# Sequence changes in a nanobody against a helix-turn-helix domain: a supplementary note

## The target and its site

The target was a helix-turn-helix conjugative transposon-like domain-containing protein from Companilactobacillus, possibly one domain of a longer chain. Helix-turn-helix folds are best known for binding DNA. No experimental measurements were used; the structures and the binding effects described here are all computational predictions.

Target sequence: MNIKKDLFKAIKANDEDKILSCMQPLIFKAIKNKPINDQQDYYQELAIEIIKTSRRCPFYSGHKFESFLEKNNLLI

The site lay almost entirely on helices. An acidic corner (Glu16, Asp17) led to Leu20, Ser21 and Gln24. A greasy patch (Phe28, Ile31, Ile36) sat beside a polar strip (Gln39, Gln40, Tyr43, Gln44), and Ala47, Ile48 and Ile51 formed a second hydrophobic area.

The binder was a nanobody, numbered sequentially along the chain shown.

Starting binder sequence: QVQLVESGGGLVQAGGSLRLSCAASGSISSSSSVGWYRQAPGKQRELVAAIFGYDDINYADSVKGRFTLSRDNAKNTVYLQMNSLKPEDTAVYYCNVTRVRSYWGQGTQVTVSS

Computed backbone of the complex, before any changes:
Amino acid sequence: MNIKKDLFKAIKANDEDKILSCMQPLIFKAIKNKPINDQQDYYQELAIEIIKTSRRCPFYSGHKFESFLEKNNLLI
Amino acid sequence: QVQLVESGGGLVQAGGSLRLSCAASGSISSSSSVGWYRQAPGKQRELVAAIFGYDDINYADSVKGRFTLSRDNAKNTVYLQMNSLKPEDTAVYYCNVTRVRSYWGQGTQVTVSS
Repeated sequence: MNIKKDLFKAIKANDEDKILSCMQPLIFKAIKNKPINDQQDYYQELAIEIIKTSRRCPFYSGHKFESFLEKNNLLI
Repeated sequence: QVQLVESGGGLVQAGGSLRLSCAASGSISSSSSVGWYRQAPGKQRELVAAIFGYDDINYADSVKGRFTLSRDNAKNTVYLQMNSLKPEDTAVYYCNVTRVRSYWGQGTQVTVSS
């Protein structure tokens, strides 16, 4: 499965559930090494930022969304 | 908007079992984290068991092998099966569903007598 293609298709469709579903494995990978009692807050923070970023920069250039992923260790 | 209602708490002797249920008022997205947390008097709320959106369930070390988290998506319900209960498990247990918003239930008291 090409997660990048599925993610950008979901962003284009403005499908928040699909956007987050595509990103869930990467979100979990990013939070897995955080203290277990803090992981819920980190999950929520990343979910919020993924949706906010997808609305502001809907892969139209791809650069800003990819920079966000890099900053948060969510690289595919 | 999701409302969560916990049930199944109560008083039980050490070594006993309880099954907690958390009924959601609306559909729980598959992209949501779901889980159970607990808080004993004078202590910080701690994770008991949660699914953070991938297939793995995270359990606190203190409950591994004794507690089992499950969900029934058709019923929008999350369960916590608690076996081999110990006095140290005494706490208020909270159900949580988190995505971009976080929803908590009111909590259900679990008391384990020695």

In the starting model, the binder's CDR1 serines lay near the target's Asp17, Leu20, Gln24 and Tyr43. CDR2 placed Phe52 in the greasy patch, and CDR3 ran along Gln40 and Gln44 towards Ala47 and Ile48. Each mutant below was compared with the parent, meaning the best design up to that point.

## CDR1 and the facing CDR2 loop

The first mutant combined S33P in CDR1 with T98M in CDR3. Ser33 had packed against the target's Tyr43, while Thr98 had hydrogen-bonded to Gln40 and packed against Gln40 and Gln44. The predicted change in binding was a decrease, and the parent was kept. Neither new residue could be placed reliably, so the contacts do not explain the result; the loss of two small polar side chains may have contributed.

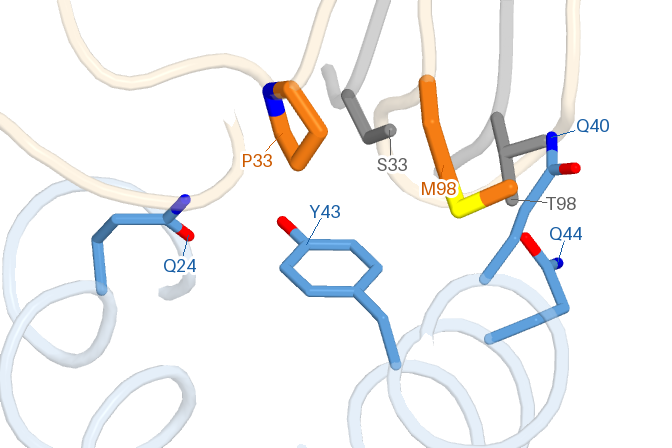
Close-up of S33P and T98M near the target's Gln40, Tyr43 and Gln44, with old side chains in gray, new ones in orange and target residues in blue. Each close-up shows one of several predicted models, with close polar atoms joined by dashes; the text counts only contacts that most of the models share.

The next mutant paired S31G in CDR1 with N58Q in CDR2. Ser31 had packed on the target's Leu20, with backbone hydrogen bonds to Gln24 and Tyr43; Asn58 had hydrogen-bonded to Gln39. The predicted affinity conferred by the pair exceeded that of the parent, and both mutations were carried forward. Gly31 kept the Tyr43 bond, the binder's Ser32 took up a backbone bond to Gln24, and Gln58 kept Gln39 while also packing on Phe28. The longer side chain at 58 probably allowed that extra reach, though the two effects were not separated.

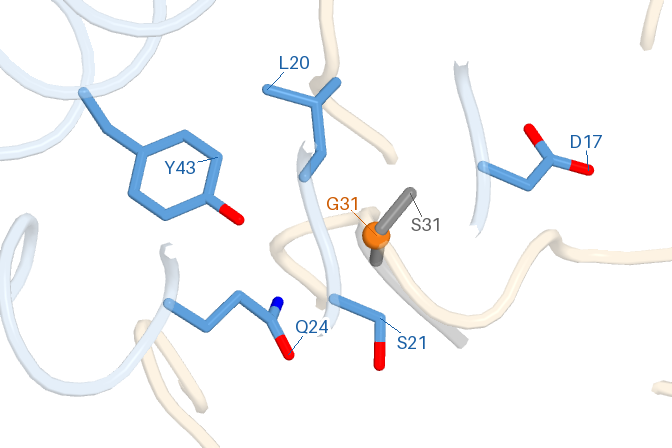
Close-up of S31G beside the target's Leu20, Gln24 and Tyr43.

S32M and G53E were then introduced together. Ser32 had made a backbone hydrogen bond to the target's Gln24, and Gly53 had only grazed the same residue. With both adopted, the binder was predicted to bind the target much more loosely, and the parent stood. No dependable placement emerged for either residue. Two larger side chains near Gln24 may have been hard to accommodate.

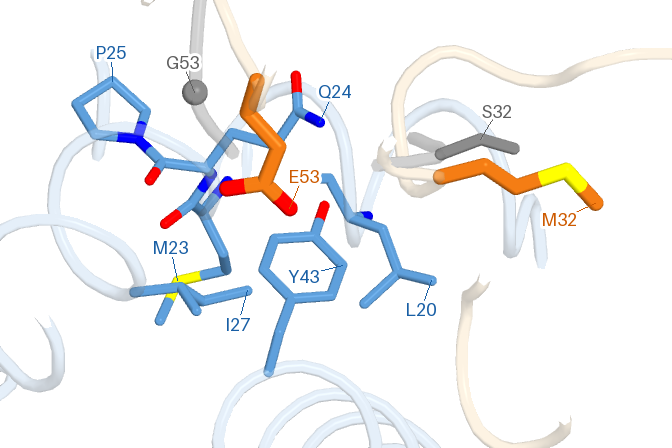
Close-up of S32M and G53E, laid onto the parent's pose, near the target's Met23, Gln24 and Pro25.

## CDR3 position 98 and the CDR2 rim

T98G was tested alone. Thr98 had hydrogen-bonded to the target's Gln40 and packed on Gln40 and Gln44. Our calculations indicated that T98G strongly disfavored complex formation with the target, so it was dropped. The new residue had no reliable placement, but glycine has no side chain with which to fill this spot, which is the likely reason.

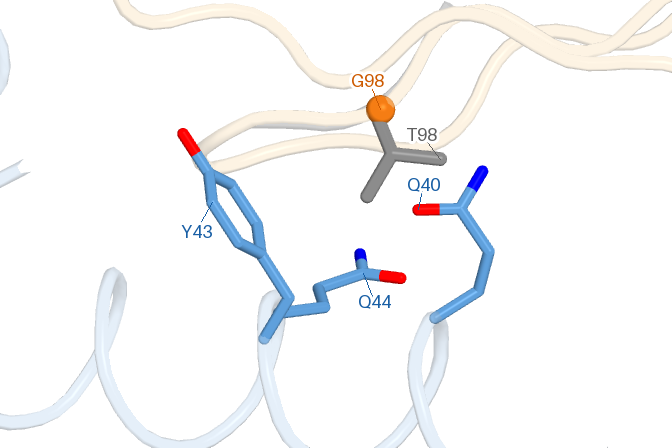
Close-up of T98G beside the target's Gln40, Tyr43 and Gln44.

D56F replaced a CDR2 aspartate that had packed on the target's Phe28. Predicted target affinity for this variant was lower than the parent's, and the mutation was not kept. Phe56 still packed on Phe28, and a backbone hydrogen bond to Gln24 passed from the binder's Ser32 to its Gly53. Aromatic contact apparently did not make up for the lost charged group.

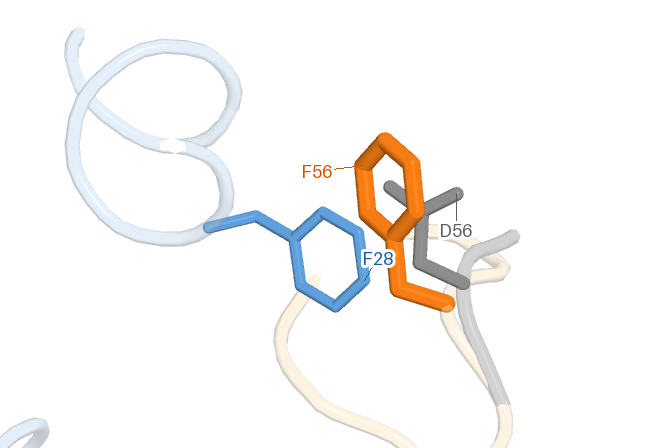
Close-up of D56F against the target's Phe28.

Y59N altered a CDR2 residue that had made only faint contact with the target's Ile36. The predicted change in binding was essentially none, and the parent was retained. Asn59 touched Ile36 just as lightly, which suggests that this position lay at the margin of the interface.

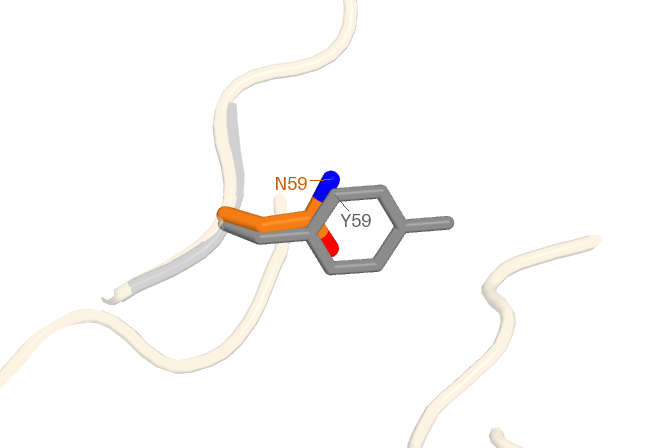
Close-up of Y59N, with no target residue near enough to be drawn.

G53R and D56L came as a pair. Gly53 had skimmed the target's Gln24, and Asp56 had packed on Phe28. The predicted affinity of the double mutant trailed that of the parent by a wide margin, and neither mutation was adopted. Neither residue was placed with confidence. Arginine's bulk at 53 may have been a burden, but the pairing leaves the cause open.

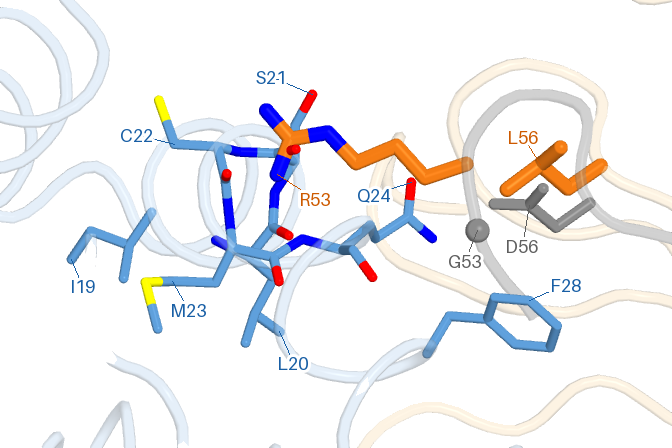
Close-up of G53R and D56L, laid onto the parent's pose, near the target's Gln24 and Phe28.

## The acidic corner and the end of CDR2

R99N changed a CDR3 arginine that had formed salt bridges with the target's Glu16 and Asp17 and packed on Leu20. Once it was adopted, the binder was predicted to bind the target more tightly, and Asn99 joined the parent. The new side chain had only light contact with Leu20, Tyr43, Gln44 and Ala47. The listed contacts do not explain the gain, since a visible charge pairing was given up.

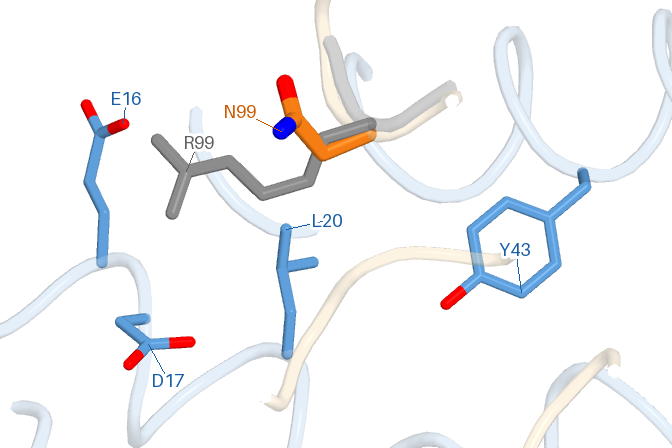
Close-up of R99N near the target's Glu16, Asp17, Leu20 and Tyr43.

Y54F removed a hydroxyl from a CDR2 tyrosine that packed on the target's Met1. Our calculations indicated that it was close to neutral toward complex formation, and the parent stayed in place. Phe54 packed on Pro25 instead. The ring appeared to matter more here than the hydroxyl.

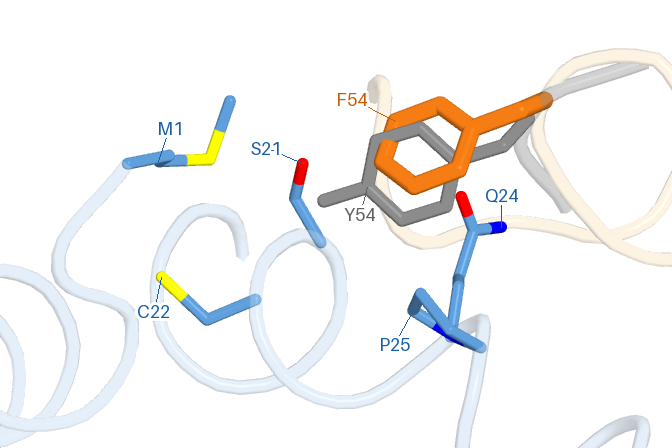
Close-up of Y54F near the target's Met1 and Pro25.

D56M returned to the aspartate on the target's Phe28. Predicted target affinity was lower than the parent's, and Asp56 was kept. Met56 packed on Gln24, Pro25 and Phe28, and the binder's Ser30 and Gly53 gained hydrogen bonds to Ser21 and Gln24, but its Phe52 lost packing on Gln39 and Gln40. That disturbance of Phe52 may have outweighed the new contacts.

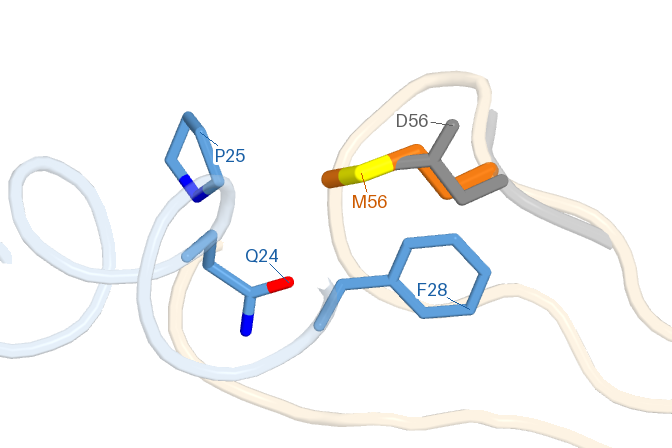
Close-up of D56M near the target's Gln24, Pro25 and Phe28.

## CDR1 beside Asp17

S29N and G31S were made together. Ser29 had hydrogen-bonded to and packed on the target's Asp17; Gly31 had made backbone hydrogen bonds to Asp17 and Tyr43. The predicted change in binding was a decrease, and the parent was unchanged. Asn29 kept only its packing on Asp17, while Ser31 added contacts with Asp17, Leu20 and Gln24. The added contacts do not account for the decline.

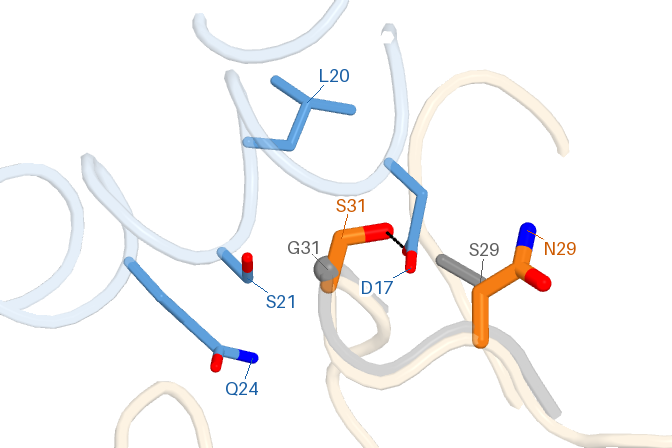
Close-up of S29N and G31S near the target's Asp17, Leu20 and Gln24.

S29T was next joined by S32Y. Ser29 had the same contacts with the target's Asp17, and Ser32 had a backbone hydrogen bond to Gln24. The predicted affinity conferred by the pair trailed that of the parent, which was kept. Thr29 was left with slight contact to Asp17, Tyr32 retained its backbone bond, and the binder's Thr98 lost packing on Gln40. The weakened link to Asp17 may be part of the reason.

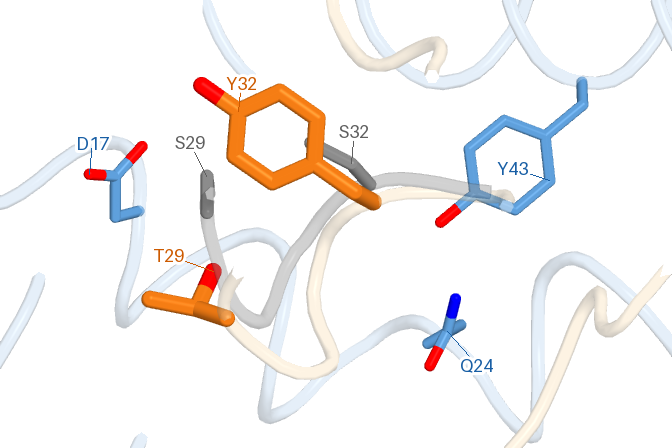
Close-up of S29T and S32Y near the target's Asp17, Gln24 and Tyr43.

## The glutamine strip and the greasy patch

Q58L was combined with N99Y. Gln58 had packed on the target's Phe28 and hydrogen-bonded to Gln39, while Asn99 had light contacts around Leu20 and Gln44. With both in place, the binder was predicted to bind the target far more loosely, and neither was retained. No trustworthy placement was obtained. Leucine cannot replace the side-chain hydrogen bond of glutamine, though the tyrosine may also have been at fault.

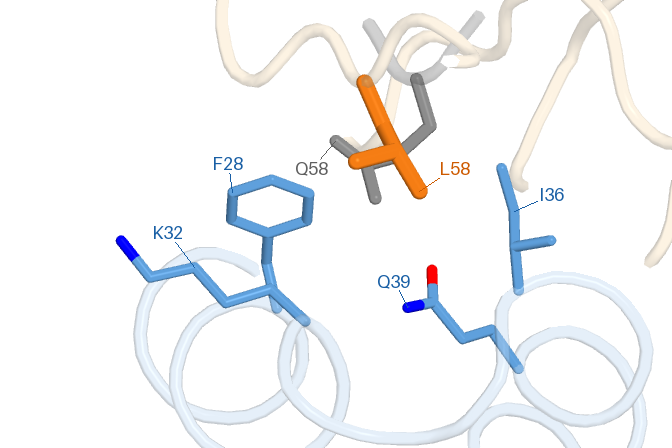
Close-up of Q58L near the target's Phe28, Ile36 and Gln39.

T98V and S102T both changed CDR3. Thr98 was now packing on the target's Gln40 and Gln44, and Ser102 was only brushing them. Our calculations indicated that the pair favored complex formation with the target, and both mutations entered the parent. Val98 preserved the packing, and Thr102 hydrogen-bonded to Gln44. In CDR1, bonds to Ser21 and Gln40 appeared while others to Asp17 and Gln24 disappeared. Valine's similar size to threonine probably helped it fit, but the gain cannot be assigned to either mutation.

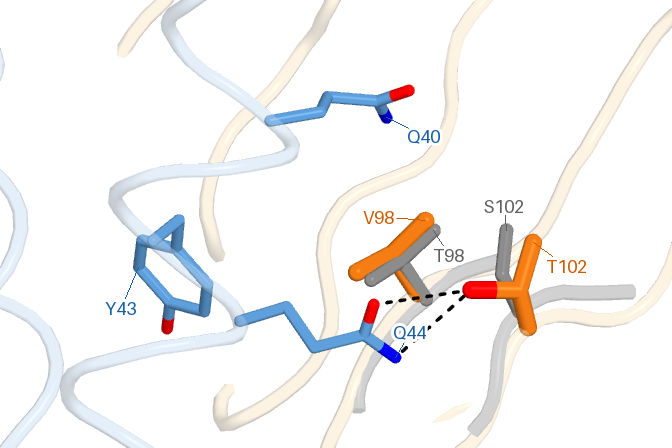
Close-up of T98V and S102T along the target's Gln40, Tyr43 and Gln44.

Q58Y was paired with N96T. Gln58 was packing on the target's Phe28, Ile36 and Gln39, and Asn96 was hydrogen-bonding to Gln40. Predicted target affinity was far lower than the parent's, and the pair was set aside. Neither residue settled into a credible position. Tyrosine's bulk at 58 is one possible cause; the change at 96 is another.

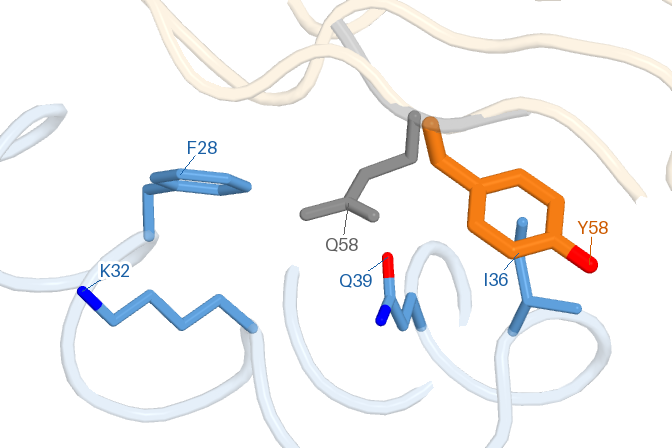
Close-up of Q58Y, laid onto the parent's pose, near the target's Phe28, Ile36 and Gln39.

S30Q and Q58E followed. Ser30 had hydrogen-bonded to the target's Ser21, and Gln58 had the same packing as before. The predicted change in binding was a large decrease, so both original residues remained. Again, no placement could be relied on. A negative charge beside the hydrophobic Phe28 and Ile36 may have been unfavorable, with S30Q as a possible contributor.

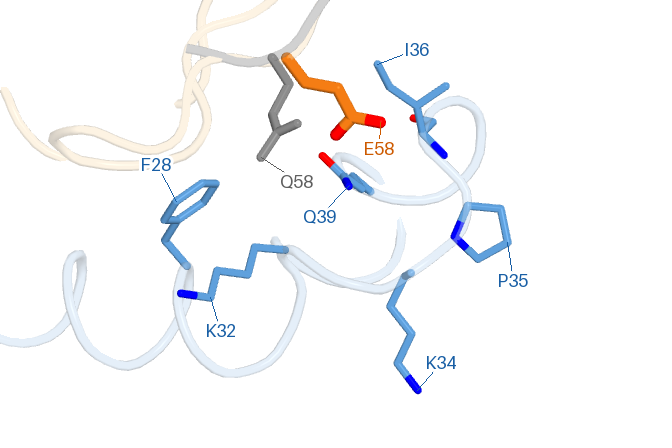
Close-up of Q58E, laid onto the parent's pose, near the target's Phe28, Ile36 and Gln39.

## CDR1 and the far end of CDR3

S29N was tried again, now with V34I. Ser29 was packing on the target's Asp17, and Val34 was barely in contact with Gln40. The predicted affinity of the double mutant roughly equaled that of the parent, which was left as it was. Asn29 added a hydrogen bond to Asp17, and Ile34 touched Gln40 as faintly as valine had. The extra bond brought no clear predicted benefit.

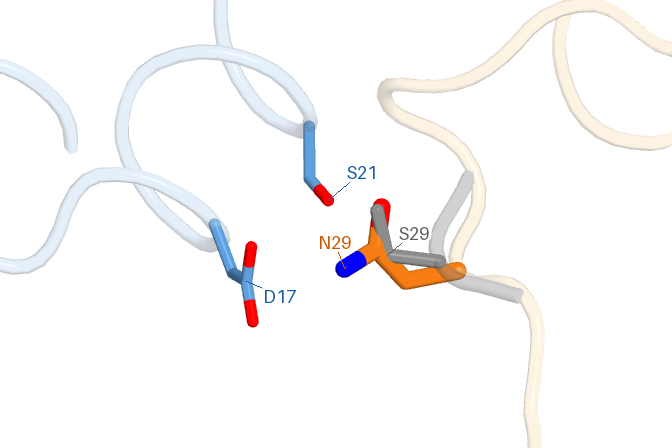
Close-up of S29N near the target's Asp17 and Ser21.

D56I was combined with V100Y. Asp56 was hydrogen-bonding to the target's Gln24 and packing on Phe28; Val100 was packing on Glu16, Ala47, Ile48 and Ile51, with a backbone hydrogen bond to Gln44. With both adopted, the binder was predicted to bind the target more loosely, and the parent was kept. Tyr100 held those contacts and added a hydrogen bond to Glu16, but Ile56 lost the one to Gln24. Losing that polar link is a plausible cause, though the two mutations were not separated.

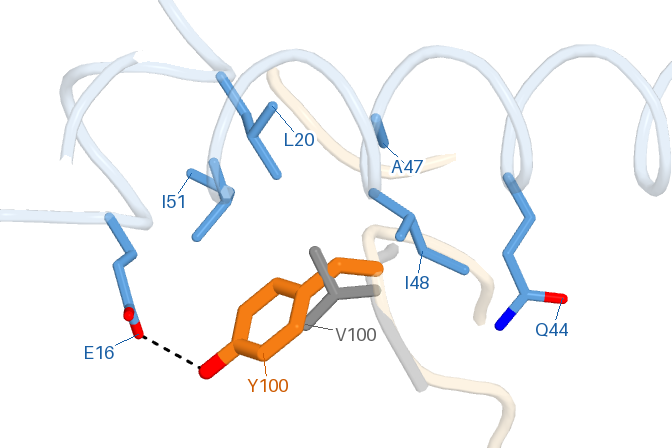
Close-up of V100Y near the target's Glu16, Ala47, Ile48 and Ile51.

## The final complex and what the site favors

The best design carried S31G, N58Q, T98V, R99N and S102T, and its predicted binding was far better than that of the starting binder.

Final binder sequence: QVQLVESGGGLVQAGGSLRLSCAASGSISSGSSVGWYRQAPGKQRELVAAIFGYDDIQYADSVKGRFTLSRDNAKNTVYLQMNSLKPEDTAVYYCNVVNVRTYWGQGTQVTVSS

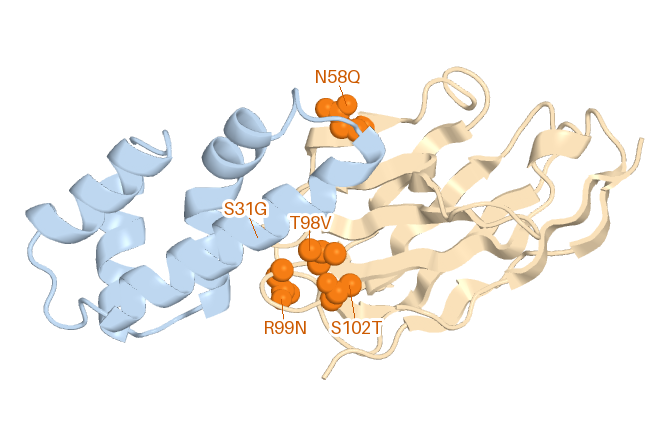
The whole final complex, with the target in pale blue, the binder in pale orange and the side chains that differ from the start as orange spheres.

The predictions favored a binder that fills the target's greasy patch while satisfying the glutamines around it. In the final model, Phe52 carried the center, packing among Phe28, Ile31, Gln39, Gln40 and Tyr43, and Leu47 covered Ile36; neither was varied. Position 56 favored aspartate: phenylalanine and methionine were each worse alone, and leucine and isoleucine did no better in pairs. Position 58 appeared to want glutamine, which is long, polar and uncharged, although its replacements were always tested with a second mutation.

Along Gln40 and Gln44, position 98 needed a side chain, and a compact, branched one such as threonine or valine seemed to suit it. Glycine was clearly unfavorable, while methionine was tested only alongside proline. Threonine at 102 and asparagine at 96 offered hydrogen bonds to this strip, but neither position was tested alone. Val100 served the hydrophobic area around Ala47, Ile48 and Ile51.

Near the acidic corner, asparagine at 99 was favored over arginine, a warning that a visible salt bridge does not guarantee better predicted binding. In CDR1, small residues at 29 to 33 were generally the safer choice, with the doubt that every change there was paired. Gly53 was best left alone, since both charged replacements coincided with large predicted losses. Positions 54 and 59 tolerated the single changes tried, so they offered little leverage.